# Mutating a nanobody against a Parabacteroides DUF4494 protein

A methionine stands out on the target, a DUF4494 domain-containing protein from Parabacteroides: its flexible, nonpolar side chain lies in a largely helical site rich in aspartates and arginines. The binder is a nanobody (VHH).

Target sequence, possibly one domain of the protein: MNEITKSFELISIKNNHLKTRYEENVFATNDTHVITYENTAPIHPDLFNSMQRLTTHVAAITGMMIFDDNIRVGGFQRQNIGDAQLVTIYAYIILSAANRKKAEDTEPKTTGNMAVRLYIGRDEYPDIDLLLEDLSQCEREANLYISQGKSFAQEKSIKLDNEDMNLLNPAA

Starting nanobody: QVQLVESGGGLVRTGGSLRLSCAASGSDFGFFSMKWYRQAPGLQREWIATISRLGRVEYASSVEGRFTGSRENEETVYLYLNNLEPEDTAVYYCEVLVPQLDEIYWGQGTQVTVSS

In silico complex, binder last:
Amino acid sequence: MNEITKSFELISIKNNHLKTRYEENVFATNDTHVITYENTAPIHPDLFNSMQRLTTHVAAITGMMIFDDNIRVGGFQRQNIGDAQLVTIYAYIILSAANRKKAEDTEPKTTGNMAVRLYIGRDEYPDIDLLLEDLSQCEREANLYISQGKSFAQEKSIKLDNEDMNLLNPAA
Amino acid sequence: QVQLVESGGGLVRTGGSLRLSCAASGSDFGFFSMKWYRQAPGLQREWIATISRLGRVEYASSVEGRFTGSRENEETVYLYLNNLEPEDTAVYYCEVLVPQLDEIYWGQGTQVTVSS
Repeated sequence: MNEITKSFELISIKNNHLKTRYEENVFATNDTHVITYENTAPIHPDLFNSMQRLTTHVAAITGMMIFDDNIRVGGFQRQNIGDAQLVTIYAYIILSAANRKKAEDTEPKTTGNMAVRLYIGRDEYPDIDLLLEDLSQCEREANLYISQGKSFAQEKSIKLDNEDMNLLNPAA
Repeated sequence: QVQLVESGGGLVRTGGSLRLSCAASGSDFGFFSMKWYRQAPGLQREWIATISRLGRVEYASSVEGRFTGSRENEETVYLYLNNLEPEDTAVYYCEVLVPQLDEIYWGQGTQVTVSS
């Protein structure tokens, strides 16, 4: 089967699941299928990593590089608006301090989602080409999840355990 | 596992220069931002610079114009310390987050001592 080309409009990894909306073209009839996809299989670490590569761009665009260790990206949208494309990156901030001990915390406190918007072709962003490449990587990983079942359940992963030490000494 | 190793510290006179290095290893997913901090005796750890995955650098106001960060690759960053003053005396640390592990890793530190 030839490569399937999906035009992703929304990719979300909320709750460690892929939720997405994308378009597929059907023959030369100008029919376009809009598909909303959600699956309960946990996302693959590669999809998670590709999504977190976007934190660099969020930090740069918002001027928050000092706090970028606490930035996470949960999804993004692409929307055509006239002759421009609006990219919206949905990020949140983990409110725990750096070097926090997580022995009693099962889930860290976070902000709600913040939307970071950039109009491709209008807004000035020095690393726009790298942003577009990082978005495309997320889309490739989402496609692998959908088309080939690439999920956490098919590949072992070691979950991070809570650290026993709560030392302010960085040599710990 | 993830390890960070700083190097390049030493004793230098006021007005002198040093180059610090940080090398990270042990992550299959690479490294994102790498940061420089310092801790002077009796003080809290102070953020100095962040070097993004893309090589962009932001500096604390206390060192802007005197210190320059750079990134060789995903695993190695430098901090060039110029026009050093006694107030710059500290242990300098690098730091990296590995989001997949939800952990922040620190190096052992490298001592910079600036004499008058």

Every structure and binding effect here comes from computational prediction, with nothing measured. Residues are numbered sequentially along each chain, rather than by an antibody scheme. Each round makes one mutation in the template, meaning the best design so far.

## Round 1: proline 99 to glycine

Changing proline 99 to glycine in CDR3 is predicted to weaken binding, so the starting design remains the template. Proline rests against target Gln52, whereas glycine finds no lasting partner. The nanobody shifts, and its Lys35 loses contacts that include a salt bridge to target Asp68. Lost packing and a looser loop could both contribute.

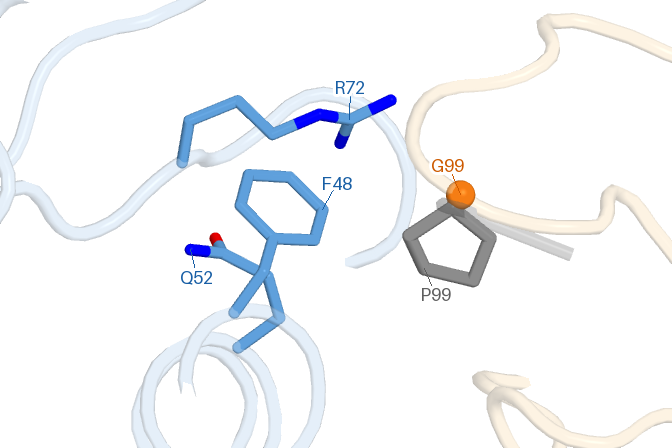
Proline 99 to glycine, with the old side chain in gray, the new residue in orange, and target Phe48, Gln52 and Arg72 in blue. Dashes in these pictures mark polar contacts in a single prediction; some don't hold up in repeat predictions, and the text doesn't count them.

## Round 2: proline 99 to lysine

With proline 99 changed to lysine, predicted binding is stronger, and Lys99 enters the template. Lysine keeps the contact with target Gln52, extends along Asp69 and Arg72, and hydrogen bonds to Thr55 and the backbone of Asp68 and Ile71.

Backbone carbonyls and a hydroxyl are good partners for an ammonium group, which probably outweighs the nearby positive charge of target Arg72. The pose shifts here too, and binder Lys35 again loses its bridge to target Asp68, so that loss alone is unlikely to explain the glycine result.

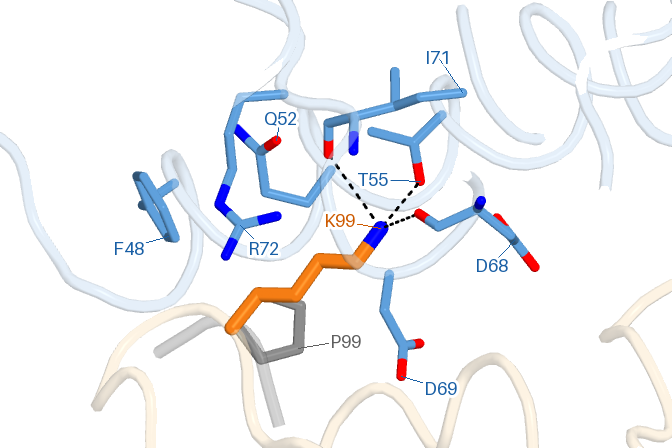
Proline 99 to lysine, with target Gln52, Thr55, Asp68, Asp69, Ile71 and Arg72.

## Round 3: glutamine 100 to asparagine

Mutating glutamine 100 to asparagine in CDR3 leaves predicted affinity about the same, and the template keeps glutamine. The shorter amide trades target Pro45 for Asn49 while staying against Phe48. Neither amide forms a hydrogen bond to the target here, so they may offer much the same modest packing.

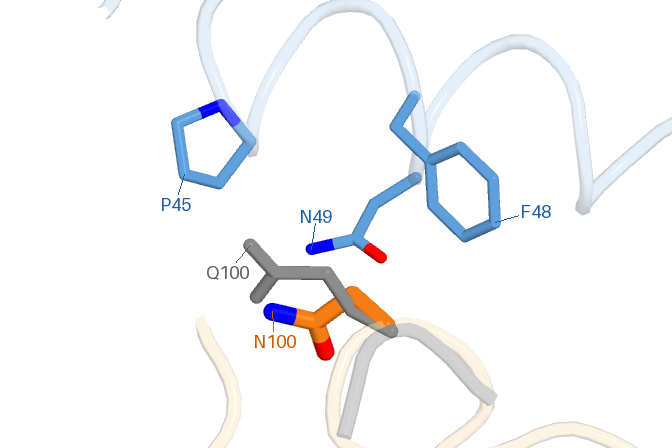
Glutamine 100 to asparagine, beside target Pro45, Phe48 and Asn49.

## Round 4: glutamine 100 to serine

Glutamine 100 to serine ranks about level with the template and is not carried forward. Serine still touches target Phe48 but no longer reaches Pro45. Glutamine's extra length apparently earns little, perhaps because a polar side chain is an indifferent match for those nonpolar rings.

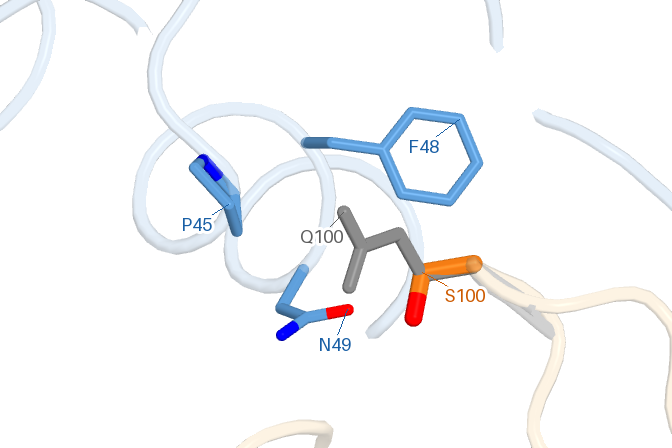
Glutamine 100 to serine, with target Pro45, Phe48 and Asn49.

## Round 5: leucine 97 to lysine

Predicted affinity decreases on changing leucine 97 to lysine in CDR3, so leucine stays. Both side chains lie against target Asp69. Lysine adds a hydrogen bond to target Asn70, but it forms no salt bridge and brings its charge close to target Arg72. Repulsion and the cost of shedding water may exceed what the new bond repays.

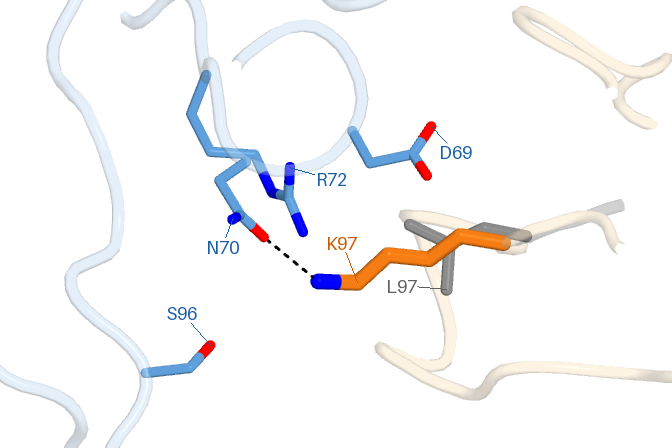
Leucine 97 to lysine, among target Asp69, Asn70, Arg72 and Ser96.

## Round 6: glutamate 58 to valine

Glutamate 58 to valine, in CDR2, is predicted to strengthen binding, and Val58 joins Lys99 in the template. Old and new residues both contact target Met65, so a change of partners cannot explain the gain. A plausible reason is chemical fit: valine gives the methionine a nonpolar neighbour, whereas glutamate brings a carboxylate that prefers water.

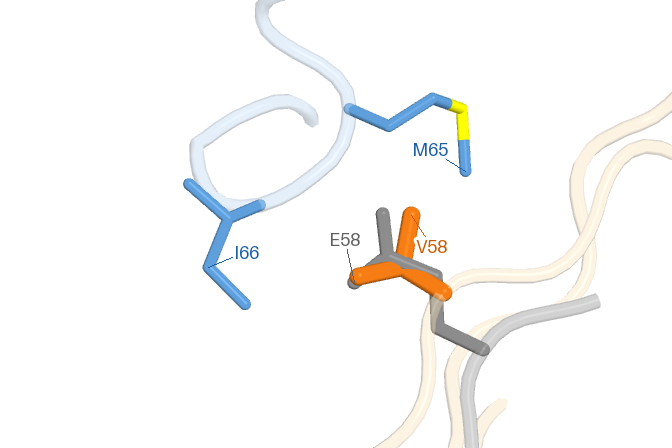
Glutamate 58 to valine, next to target Met65 and Ile66.

## Round 7: leucine 97 to tyrosine

Changing leucine 97 to tyrosine makes little difference to predicted binding, and the template is unchanged. Tyrosine stays against target Asp69 and hydrogen bonds to Arg72, while binder Asp102 loses its salt bridge to that same arginine. The changes may offset each other, or neither may matter much.

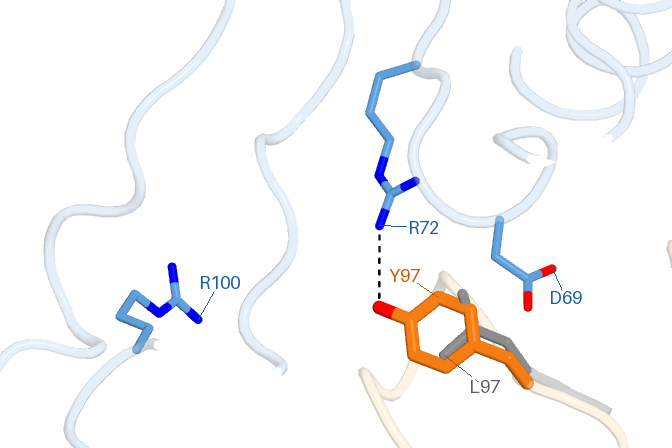
Leucine 97 to tyrosine, with target Asp69, Arg72 and Arg100.

## Round 8: aspartate 102 to glutamate

Aspartate 102 to glutamate, in CDR3, ranks about the same, so aspartate is retained. The longer acid keeps the salt bridge to target Arg72 but gives up both the bridge and the packing with target Arg100. Meanwhile, binder Lys99 gains a salt bridge to target Asp68. The charge pairs seem able to rearrange without net benefit.

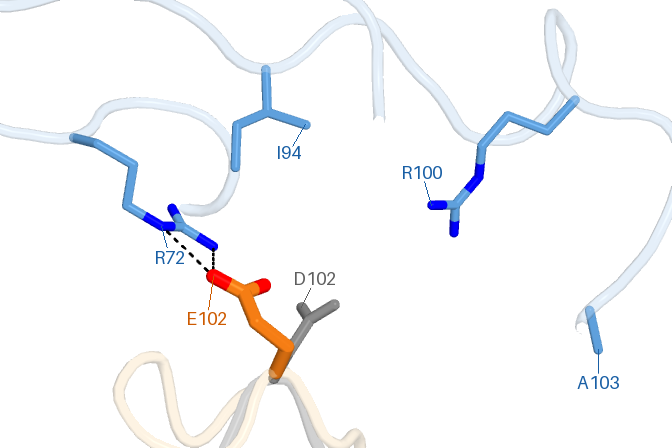
Aspartate 102 to glutamate, near target Arg72, Ile94, Arg100 and Ala103.

## Round 9: leucine 54 to isoleucine

Predicted affinity holds steady when CDR2 leucine 54 is changed to isoleucine, and the mutation is set aside. Leucine touches target Thr56 and Asp127, and isoleucine adds target His57 and Leu130. Binder Phe29 loses contacts elsewhere. With two side chains of equal size and similar character, touching more neighbours need not mean a better fit.

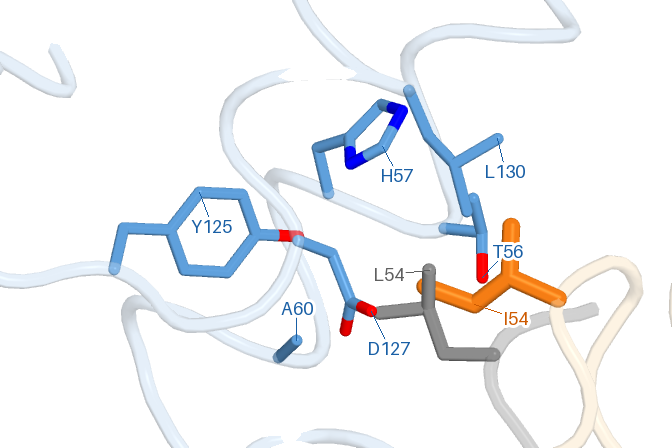
Leucine 54 to isoleucine, with target Thr56, His57, Asp127 and Leu130.

## Round 10: arginine 53 to asparagine

Arginine 53 to asparagine, in CDR2, is predicted to weaken binding greatly, and the template keeps arginine. Both chains happen to have an Arg53. The binder's lies against target Arg53 and Thr56, hydrogen bonds to the backbone of target Arg53, and forms a salt bridge with target Asp134.

Asparagine reaches only target Thr56, where it packs and makes a hydrogen bond. Although the mutation separates two like charges, the lost salt bridge and backbone bond appear to matter far more.

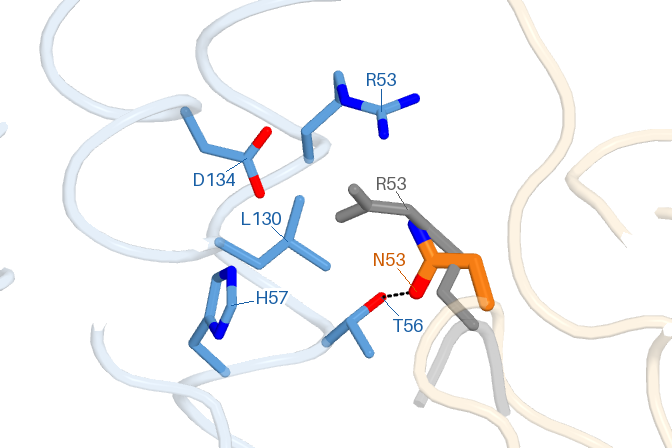
Binder arginine 53 to asparagine, with target Arg53, Thr56, His57, Leu130 and Asp134.

## Round 11: lysine 35 to leucine

The design ranks worse with lysine 35 changed to leucine in CDR1, so lysine remains. Its salt bridge to target Asp69 gives way to a glancing contact, and binder Ser52 loses touch with target Met65. Leucine cannot balance an acid's charge, which may be especially costly because binder Glu95 also sits near target Asp69.

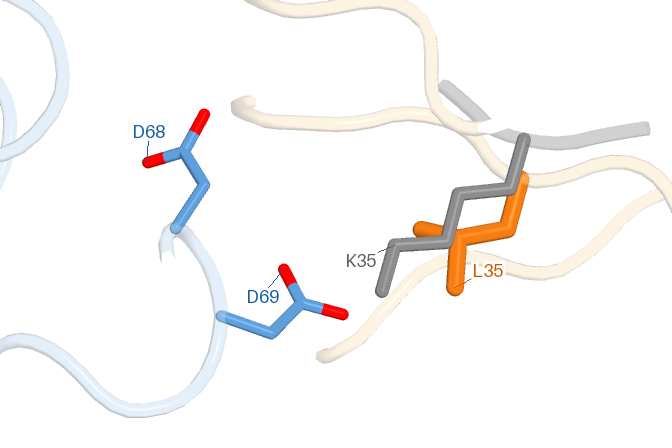
Lysine 35 to leucine, beside target Asp68 and Asp69.

## Round 12: phenylalanine 32 to glycine

Phenylalanine 32 to glycine, in CDR1, leaves predicted binding essentially unchanged, and the template stays as it is. The ring lies against target Gln52 and Arg53, while glycine has no stable contact. The contacts do not explain why so large a deletion is tolerated, though a ring may gain little from such polar neighbours.

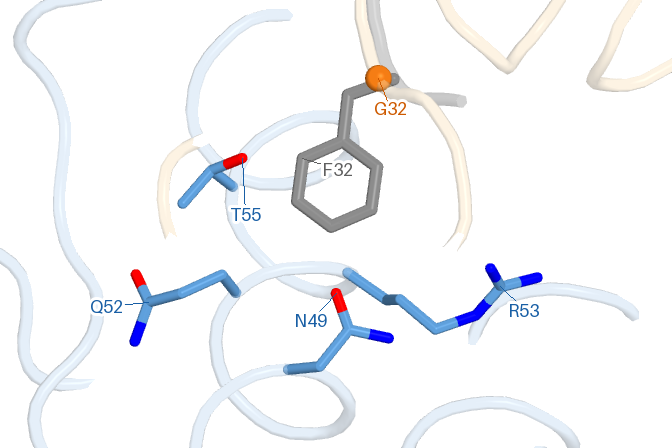
Phenylalanine 32 to glycine, with target Asn49, Gln52, Arg53 and Thr55.

## Round 13: serine 52 to asparagine

Mutating serine 52 to asparagine in CDR2 has no clear effect on predicted affinity, so serine stays. Each touches target Met65 without hydrogen bonding to the target. Exchanging one small polar residue for another probably leaves the methionine's surroundings much as they are.

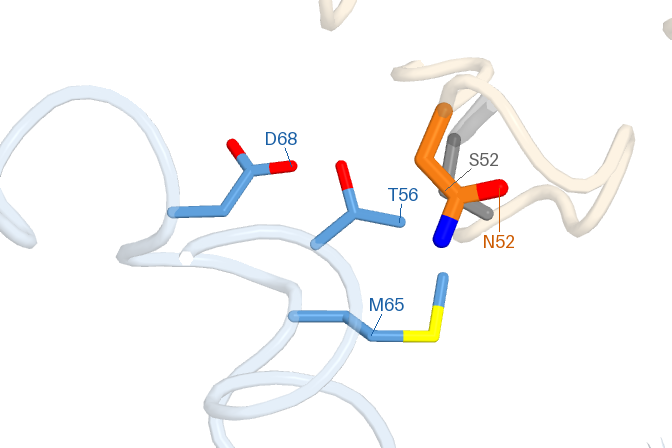
Serine 52 to asparagine, near target Thr56, Met65 and Asp68.

## Round 14: serine 33 to arginine

Predicted binding is weaker after changing serine 33 to arginine in CDR1, and the mutation is dropped. Serine's hydrogen bond to target Asp68 is replaced by a salt bridge to Asp69. Binder Lys99 also gains a bridge to target Asp68, and binder Glu95 is no longer close to target Asp69.

These changes look favorable, so the contacts do not account for the result. Possibly the bulky arginine is hard to accommodate where serine makes a compact hydrogen bond.

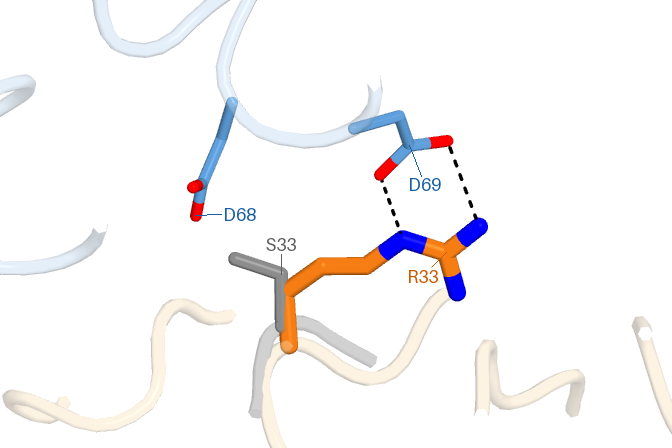
Serine 33 to arginine, with target Asp68 and Asp69.

## Round 15: glutamine 100 to leucine

Predicted affinity increases with glutamine 100 to leucine, and the template now carries Val58, Lys99 and Leu100. In the outgoing template, glutamine touches target Pro45, Phe48 and Asn49, while leucine contacts just the nonpolar Pro45 and Phe48.

Since asparagine and serine make no clear difference here, hydrophobic character is the likely advantage. CDR1 also adjusts, which may contribute: the backbones of binder Asp28 and Phe29 now hydrogen bond to target Asn49, and Phe29 gives up its previous contacts.

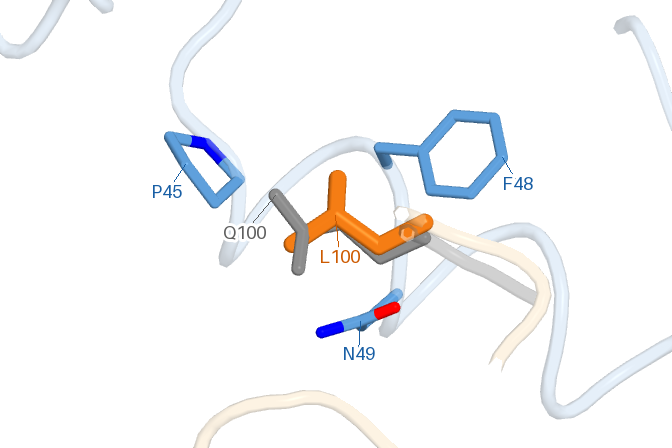
Glutamine 100 to leucine, alongside target Pro45, Phe48 and Asn49.

## Round 16: arginine 53 to serine

Binder arginine 53 to serine ranks worse than the template and is not kept. Serine only grazes target Thr56, with neither the Asp134 salt bridge nor the bond to the target backbone. Binder Leu54 picks up target His57, apparently too little to compensate. Like asparagine, serine lacks both arginine's reach and its charge.

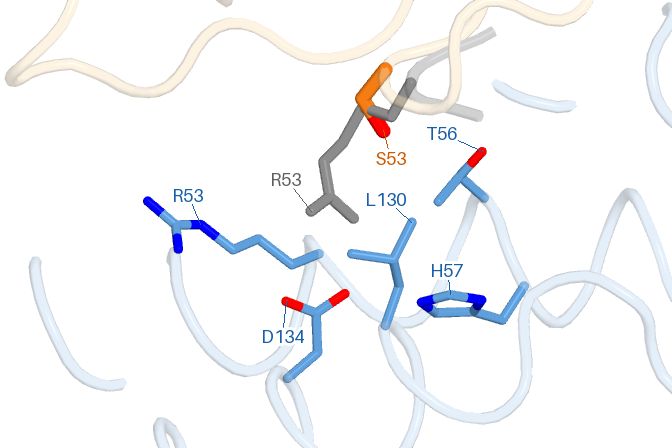
Binder arginine 53 to serine, with target Arg53, Thr56, His57, Leu130 and Asp134.

## Round 17: arginine 53 to tyrosine

Changing binder arginine 53 to tyrosine is predicted to weaken binding, so arginine stays. The ring preserves packing against target Arg53 and Thr56, yet the salt bridge and backbone hydrogen bond are gone. All three replacements share those losses, suggesting that bulk cannot stand in for arginine's charged, hydrogen-bonding tip.

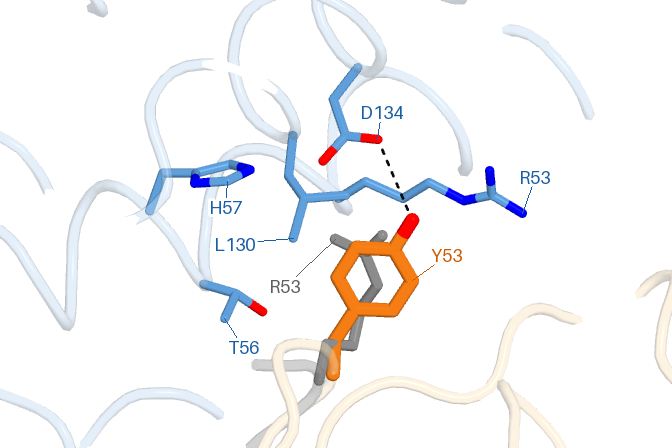
Binder arginine 53 to tyrosine, among target Arg53, Thr56, His57, Leu130 and Asp134.

## Round 18: leucine 97 to phenylalanine

Leucine 97 to phenylalanine ranks about even with the template, which keeps leucine. The ring rests against target Asp69, and binder Asp102 loses its salt bridge to target Arg72, as it does with tyrosine. Phenylalanine offers no replacement hydrogen bond and still fares similarly, so that bridge probably contributes little.

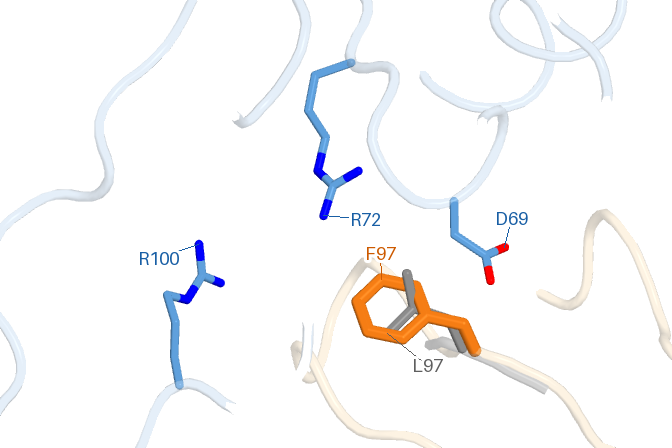
Leucine 97 to phenylalanine, with target Asp69, Arg72 and Arg100.

## The resulting nanobody

The best design is the template from round 15, combining glutamate 58 to valine, proline 99 to lysine and glutamine 100 to leucine. It ranks far better than the start, and its interface is predicted with confidence.

Final sequence: QVQLVESGGGLVRTGGSLRLSCAASGSDFGFFSMKWYRQAPGLQREWIATISRLGRVVYASSVEGRFTGSRENEETVYLYLNNLEPEDTAVYYCEVLVKLLDEIYWGQGTQVTVSS

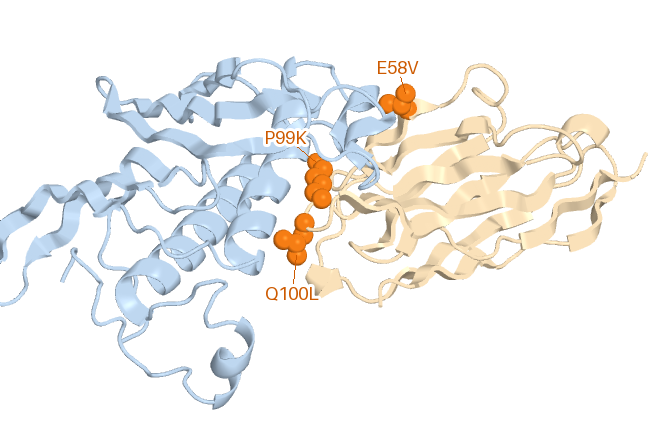
The whole final complex, with the target in pale blue, the binder in pale orange, and the side chains that differ from the start as orange spheres.

## What this target wants from a binder

The predictions favor long, positive side chains where they reach specific partners. Binder Arg53 engages target Asp134 and the helix backbone, binder Lys35 pairs with target Asp69, and binder Lys99 bonds to target Thr55 and the backbone of Asp68 and Ile71. They also favor aliphatic residues at the nonpolar spots, with binder Val58 against target Met65 and binder Leu100 against target Pro45 and Phe48.

On the binder, position 33 does better with serine than arginine, and position 97 accepts leucine or an aromatic ring. The single substitutions tried at 32, 52, 54 and 102 make little predicted difference.

The predictions argue against neutral replacements for binder Arg53 or Lys35, and against glycine at 99. They also discourage adding positive charge simply because a target acid is nearby: lysine at 97 and arginine at 33 each make a new polar contact, yet both lower predicted affinity.